The target is a DUF4352 domain-containing protein from Bacillaceae.

Target sequence: MSKKLMVTGIILSSLIFAGCSKENPEQAAAEEKPKAGQEQTEGKSQDFNPEEFVKEAGKHGMEWYIAEVAKLKPEEISQLEEYQKELEAKKLATYEEILKGAETKEATNDEGQKVIEYKMVNKFDHDFQFFQLAWTEGDGENYSQTADNVRAGQPFTLIVDPAFDKTLNDIDLSTLSLTGSE

Starting minibinder sequence: SIRRREKVSEEPDMAIVYDRLYEGVPIIMRKVQESGGKMTDEEIEREFERFMEESLKELKEYYRRR

Predicted complex (target, then binder):
Amino acid sequence: MSKKLMVTGIILSSLIFAGCSKENPEQAAAEEKPKAGQEQTEGKSQDFNPEEFVKEAGKHGMEWYIAEVAKLKPEEISQLEEYQKELEAKKLATYEEILKGAETKEATNDEGQKVIEYKMVNKFDHDFQFFQLAWTEGDGENYSQTADNVRAGQPFTLIVDPAFDKTLNDIDLSTLSLTGSE
Amino acid sequence: SIRRREKVSEEPDMAIVYDRLYEGVPIIMRKVQESGGKMTDEEIEREFERFMEESLKELKEYYRRR
Repeated sequence: MSKKLMVTGIILSSLIFAGCSKENPEQAAAEEKPKAGQEQTEGKSQDFNPEEFVKEAGKHGMEWYIAEVAKLKPEEISQLEEYQKELEAKKLATYEEILKGAETKEATNDEGQKVIEYKMVNKFDHDFQFFQLAWTEGDGENYSQTADNVRAGQPFTLIVDPAFDKTLNDIDLSTLSLTGSE
Repeated sequence: SIRRREKVSEEPDMAIVYDRLYEGVPIIMRKVQESGGKMTDEEIEREFERFMEESLKELKEYYRRR
């Protein structure tokens, strides 16, 4: 059974469960409609902080996250969507920053091929399970190298090395990209 | 630790899939709310699969265009 299928099943079950319990904002309606004063929170979401919401979700896990998102007002969901989009864009930009800031050094691997070492630093404020440096070689094939368990602020080195029958000239360094998983 | 070069897999790493789920949940929940809670399990699954396909395609394009 693929990990993707298993995770998808967990998420779908949680979404279905949250849908049944949320019944649209019935809990908010039940709590607020009897009250004379509606809150003048204006819906500008001065009180909703998506950053703190996501941090709290990290402490609990995906099922908690789904259940709590189901309780949010439409405007809060929109703010969360926008925050998540900004978070992803910032993450991608940080990968670029890490890679562009790399110290590079030519070296020779055990097969005698010239390689390039990329010494980078995890500039995120949290640990990564891995960073992966990927590139394209001359026939369009894609390769990568991975560094595991890189703590916040920790330096790590990845190596761009060619296939056995190729050289660095066969690697399009403009295709070099860094990604990872937290 | 030994870091061998490897071909890039067509199947995404589960950690990447998990990150995309955090982004997708509010999007799908908004659609459920807009439906008035009338989306079937099959409709929710299809919308989620569509989101995951589009999101992972954008990531693959982003990584390979760099």

All structures here are computed, so every effect on binding is a prediction rather than a measurement.

## Mutant 1: Y18F

Y18F is predicted to bind about as well as the starting design, which is retained. Tyr18, in the binder's first helix, only grazes target Val7 and Met62. Phenylalanine, lacking the hydroxyl, settles against Met62, but this closer nonpolar contact brings no evident advantage.

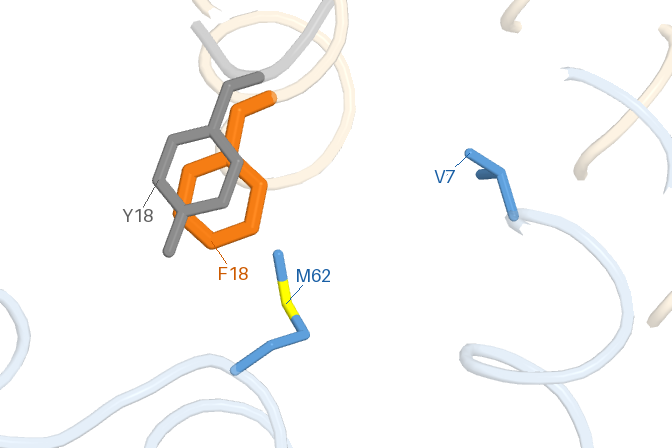
Y18F beside target Val7 and Met62, with the old side chain gray, the new one orange and target residues blue. Only one of the repeated predictions is pictured each time, with dashes for its possible hydrogen bonds; a bond that most other predictions lack is treated as absent in the text.

## Mutant 2: R30K

The calculation is indifferent to R30K, and the change is dropped. Arg30 in the first helix forms a salt bridge with target Glu81. Lysine preserves it, lies against target Ile77 and hydrogen-bonds to Ser78, so either positive side chain seems to serve.

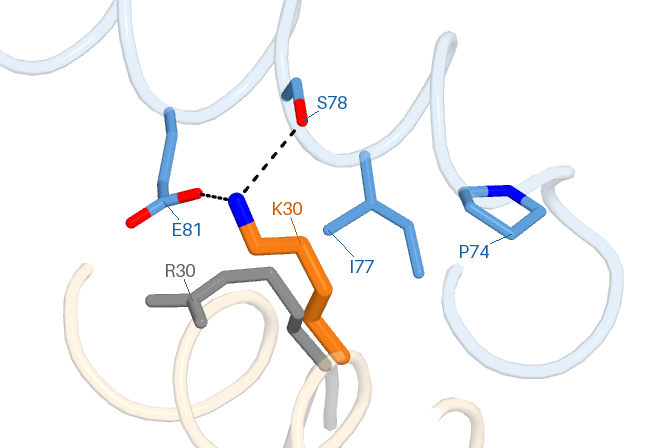
R30K with target Pro74, Ile77, Ser78 and Glu81.

## Mutant 3: E11R and M29E

Combining E11R and M29E, both in the first helix, is predicted to make binding far worse, and neither is kept. Binder Glu11 merely brushes target Ser2, whereas Met29 rests on the target's nonpolar Val69, Ala70 and Ile77. The mutant cannot be placed reliably on the target. Forcing a carboxylate into that hydrophobic patch is a plausible cause, although the changes are not tested separately.

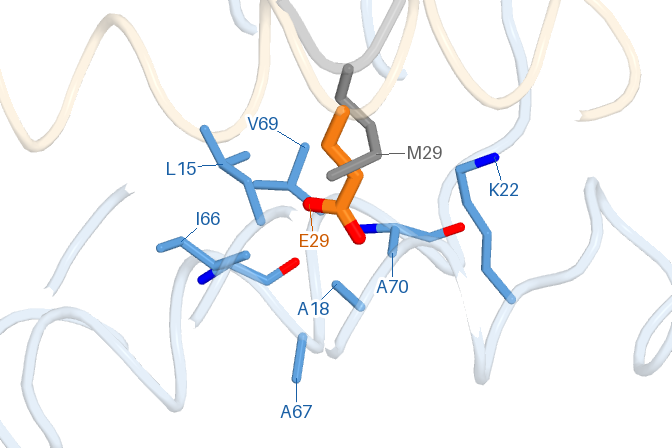
M29E overlaid on the earlier design's pose, near target Ile66, Val69 and Ala70.

## Mutant 4: R5Y and Y62G

R5Y with Y62G leaves predicted binding about level, so the starting design stands. Arg5, in the binder's N-terminal loop, forms salt bridges with target Glu137 and Asp161. Tyrosine gives these up but lies along target Pro162, Ala163 and Phe164, hydrogen-bonding to the Phe164 backbone. In the second helix, glycine removes the contact of Tyr62 with target Leu92. Either the new contacts offset the losses or neither original side chain is essential.

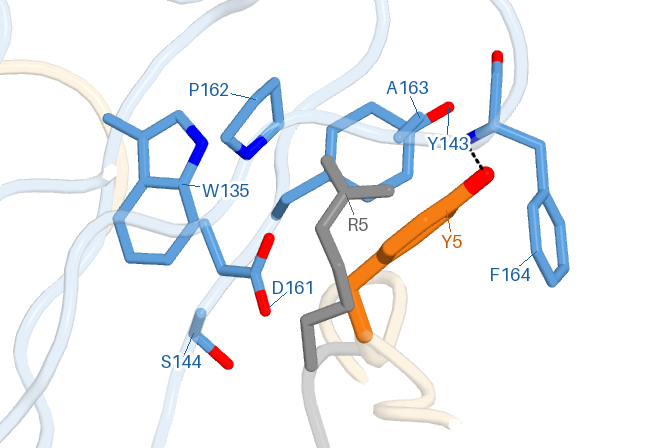
R5Y among target Tyr143, Asp161, Pro162, Ala163 and Phe164.

## Mutant 5: R3K and E23V

The mutant carrying R3K and E23V is predicted to bind better and becomes the best design so far. In the binder's loop, Lys3 keeps the backbone hydrogen bond to target Gln145 and exchanges contact with Thr146 for a salt bridge to Asp148. In the first helix, Glu23 sits close to the like charge of target Glu88, while its replacement, valine, fits against Gln84 and Glu88 without that repulsion. Both changes make electrostatic sense, and neither can be credited alone.

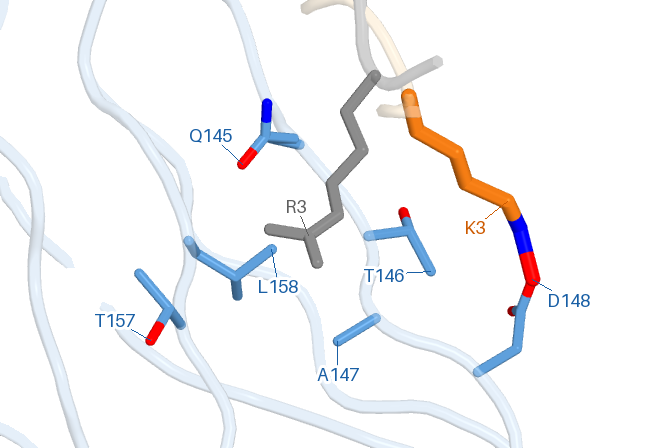
R3K near target Gln145, Thr146 and Asp148.

## Mutant 6: R20Y and E49K

R20Y together with E49K is strongly disfavored by the calculation, and both are discarded. Arg20 in the first helix pairs with target Glu88, while Glu49 in the second helix scarcely reaches target Thr8. Tyrosine cannot form that salt bridge, and lysine reverses a charge near the target's lysine-bearing N-terminus. Either could be harmful, but the mutant yields no trustworthy bound arrangement to inspect.

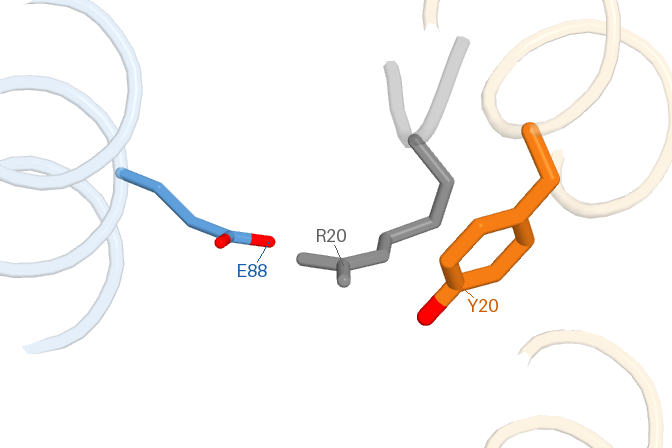
R20Y superimposed on the earlier design's pose, beside target Glu88.

## Mutant 7: T40S

T40S is expected to be neither a stronger nor a weaker binder and is not adopted. Thr40, in the loop between the binder's helices, leans on target Glu23, whereas serine finds no lasting contact. Neighboring binder Asp41 loses both a hydrogen bond to target Ser21 and an unfavorable approach to target Glu23, effects that may cancel.

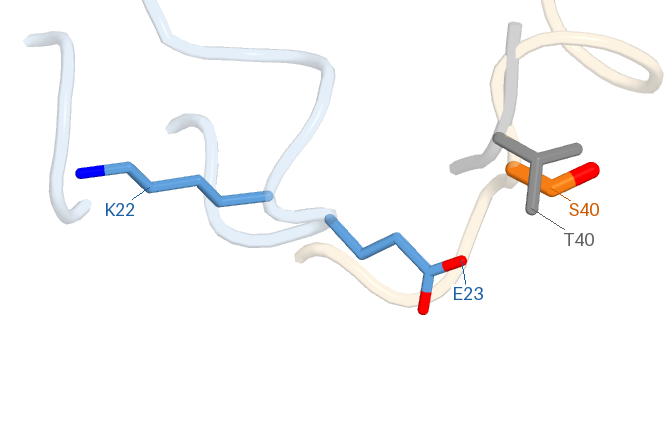
T40S with target Lys22 and Glu23.

## Mutant 8: Y18I and R20Y

With Y18I and R20Y in the first helix, predicted binding stays about the same, and the best design so far is unchanged. The binder shifts position, with Ile18 only skimming target Met62, on which Tyr18 rests, and Tyr20 making slight contact with target Glu88 in place of the salt bridge. That bridge therefore looks dispensable. This casts suspicion on E49K in mutant 6, although the shift could be compensating here.

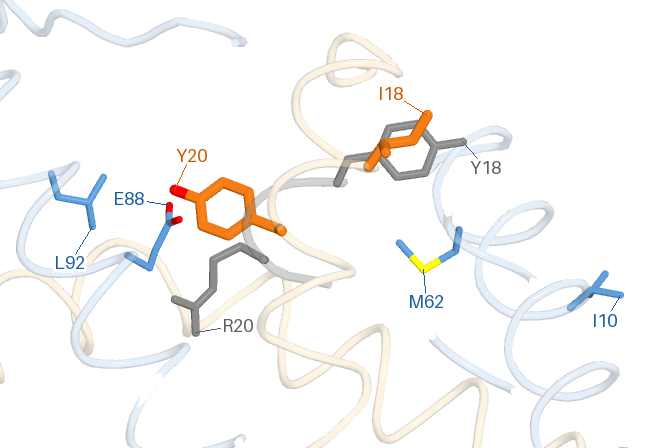
Y18I and R20Y with target Ile10, Met62, Glu88 and Leu92.

## Mutant 9: Y63Q

Y63Q is favored by the calculation and joins R3K and E23V in the best design so far. Near the end of the second helix, Tyr63 lies on target Ser177 and Thr179. Glutamine instead hydrogen-bonds to target Gln132 and touches Ala134, suggesting that a slimmer, flexible amide suits these largely polar strands. The benefit may be partly indirect, since binder Pro12 gains contact with target Phe130 and Thr146, and binder Arg5 switches from target Glu137 to Glu111.

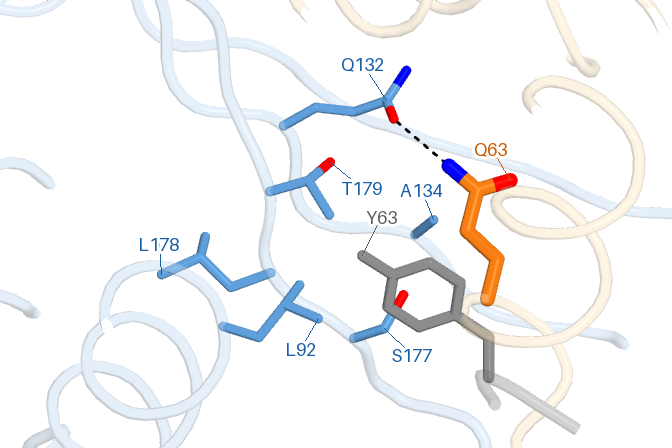
Y63Q among target Gln132, Ala134, Ser177 and Thr179.

## Mutant 10: Y22Q and E49Y

Y22Q plus E49Y is expected to give a weaker binder, and the pair is set aside. In the first helix, glutamine retains the backbone hydrogen bonds of Tyr22 to target Tyr65 and Gln84 but loses the ring's packing against Met62 and Tyr65. In the second helix, Glu49 touches target Lys4, whereas Tyr49 lies on Thr8 and Leu12. Lost aromatic packing is a reasonable explanation, though removing an acid near Lys4 could also contribute.

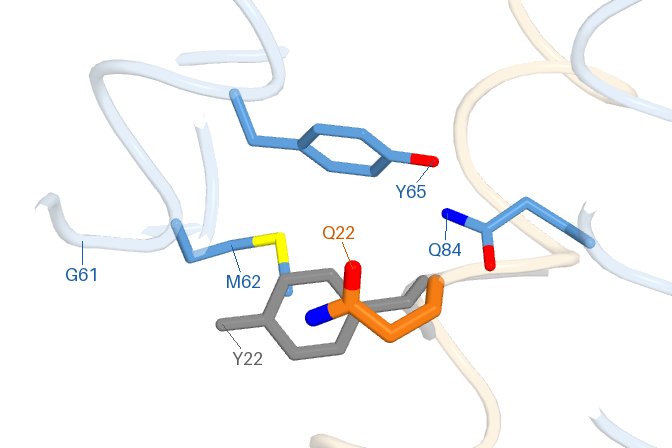
Y22Q with target Gly61, Met62, Tyr65 and Gln84.

## Mutant 11: I2V

I2V makes no clear difference to predicted binding and is not carried forward. At this position near the binder's N-terminus, both isoleucine and valine make only glancing contact with target Gln145, Thr146 and Leu158. A side chain so lightly engaged probably has little to lose from being shortened.

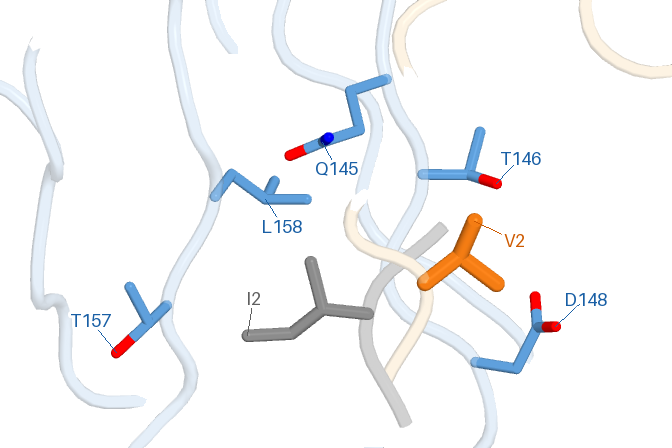
I2V near target Gln145, Thr146, Thr157 and Leu158.

## Mutant 12: I16K and Q33R

The first-helix changes I16K and Q33R give a mutant predicted to bind far worse, so both are rejected. Binder Ile16 nestles against target Phe130, Gln132 and Gly180, and lysine replaces this packing with hydrogen bonds to Gln132 and Thr179. Arg33, like Gln33, touches target Ile77 and bonds to the Leu72 backbone, but it loses Pro74 and adds a bond to the Ala70 backbone.

The likelier cost is a charge where a hydrophobic side chain meets Phe130, though no mutant isolates it. Added hydrogen bonds do not guarantee a better prediction.

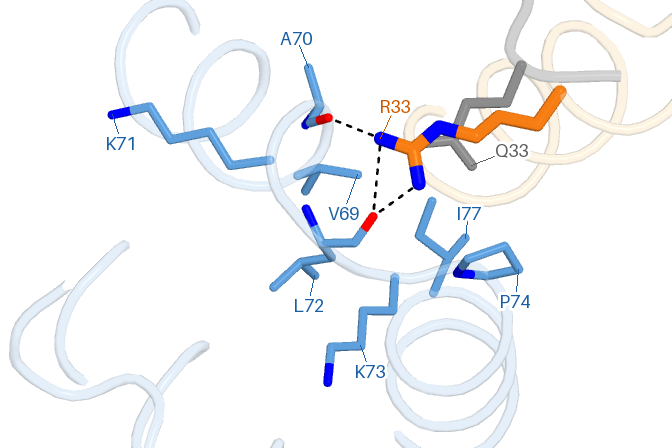
Q33R with target Ala70, Leu72, Pro74 and Ile77.

## Mutant 13: P12R and D13N

P12R with D13N is expected to produce a stronger binder, and both enter the best design so far. At the start of the first helix, Arg12 keeps proline's contacts with target Phe130 and Thr146 and adds a salt bridge to Asp148. Binder Asn13 hydrogen-bonds to target Gln132, as Asp13 does, but carries no charge. A more positive helix end may suit this site, though binder Arg5 also regains target Glu137 and Tyr143, so the source of the gain is uncertain.

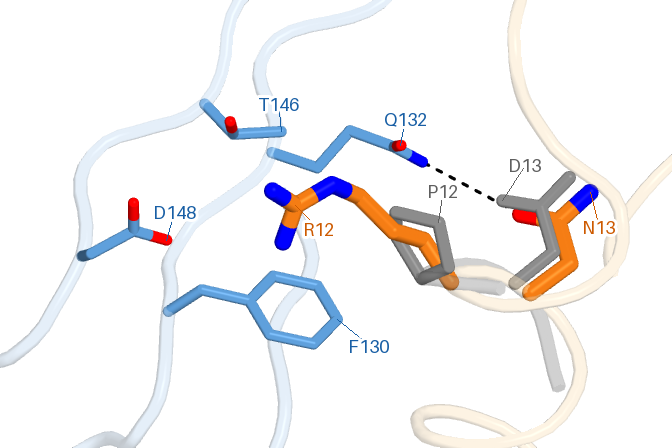
P12R and D13N with target Phe130, Gln132, Thr146 and Asp148.

## Mutant 14: K7S

K7S is neither favored nor disfavored by the calculation, and lysine stays. Lys7 in the binder's loop lies against target Tyr143, while the shorter serine only brushes Asn142, Tyr143 and Ser144. This stretch may depend more on the backbone hydrogen bonds of its neighbors, binder Glu6 and Val8.

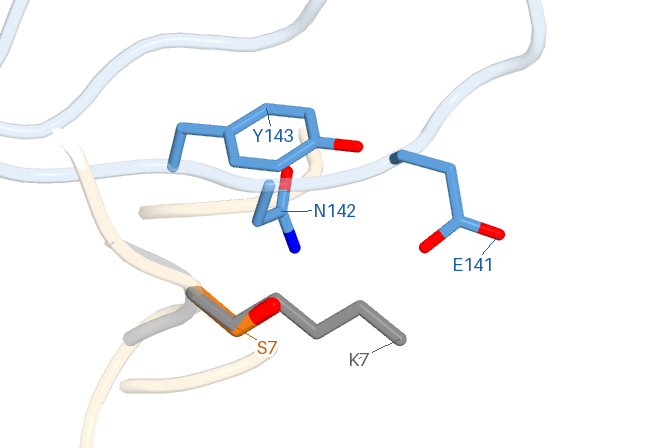
K7S beside target Glu141, Asn142 and Tyr143.

## Mutant 15: R12N

R12N is predicted to bind about as well as the best design so far, which keeps its arginine. Binder Asn12 still touches target Phe130 but loses Thr146 and the salt bridge to Asp148. That bridge is thus unlikely to explain mutant 13 by itself, leaving removal of proline and the D13N change as candidates.

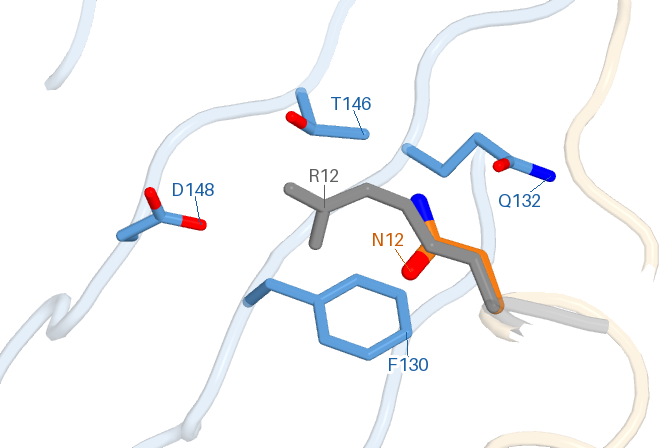
R12N near target Phe130, Thr146 and Asp148.

## Mutant 16: E6W and R66H

E6W and R66H together leave expected binding essentially unchanged, and neither is adopted. In the N-terminal loop, tryptophan adds contact with target Gln145 and preserves the main-chain hydrogen bond to Ser144, which needs no particular side chain. At the binder's C-terminus, neither Arg66 nor His66 engages the target consistently.

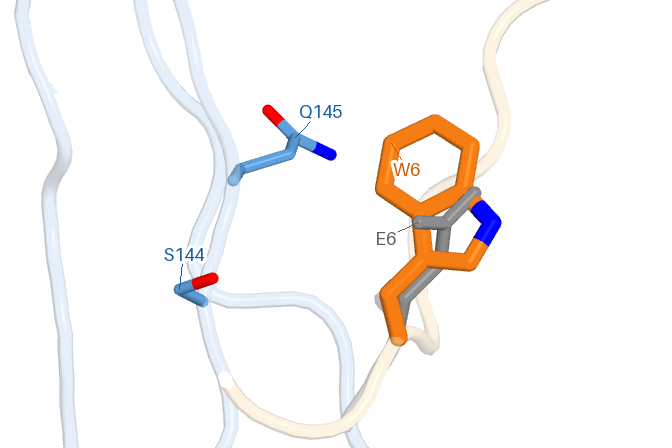
E6W with target Ser144 and Gln145.

## The final design and the target's preferences

The best design overall is mutant 13, which carries R3K, P12R, D13N, E23V and Y63Q. It is predicted to bind far better than the starting design, and its interface is modeled with confidence.

Final sequence: SIKRREKVSEERNMAIVYDRLYVGVPIIMRKVQESGGKMTDEEIEREFERFMEESLKELKEYQRRR

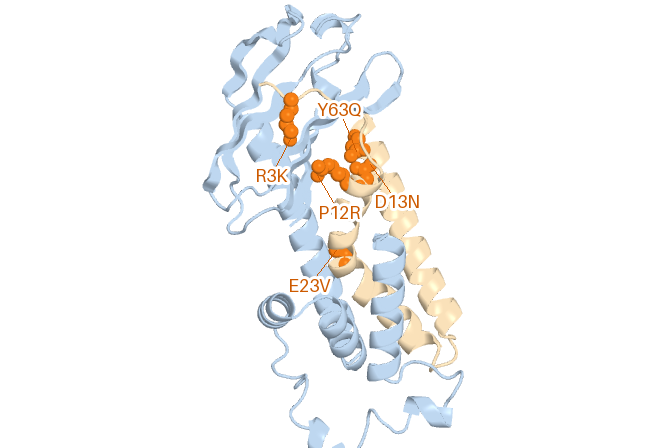
The final complex, with the target pale blue, the binder pale orange and side chains that differ from the start as orange spheres.

The predictions favor a binder whose first helix presents a hydrophobic face. Binder Ile16 meets target Phe130, while binder Tyr22, Val25, Pro26 and Met29 cover the target's helical surface around Met62, Tyr65 and Val69. An aromatic ring at position 22 and nonpolar side chains at 16 and 29 appear worth preserving, although each inference rests on a double change. Along the polar border, the calculation favors designs with valine at binder position 23, near target Glu88, and accepts arginine or lysine at 30, opposite target Glu81.

On the target's strands, binder positions 6 and 8 bond through the backbone to Ser144 and Asn142, and the surrounding loop tolerates varied side chains. The favored combination on this side has binder Lys3, Asn13, Gln63 and arginine or asparagine at 12. Their individual contacts deserve caution, since neither the Lys3 salt bridge nor the Gln63 bond to target Gln132 persists in the final model.

The predictions argue against charges at binder positions 16 and 29, loss of the ring at 22 and, more tentatively, an acid at 23 or lysine at 49.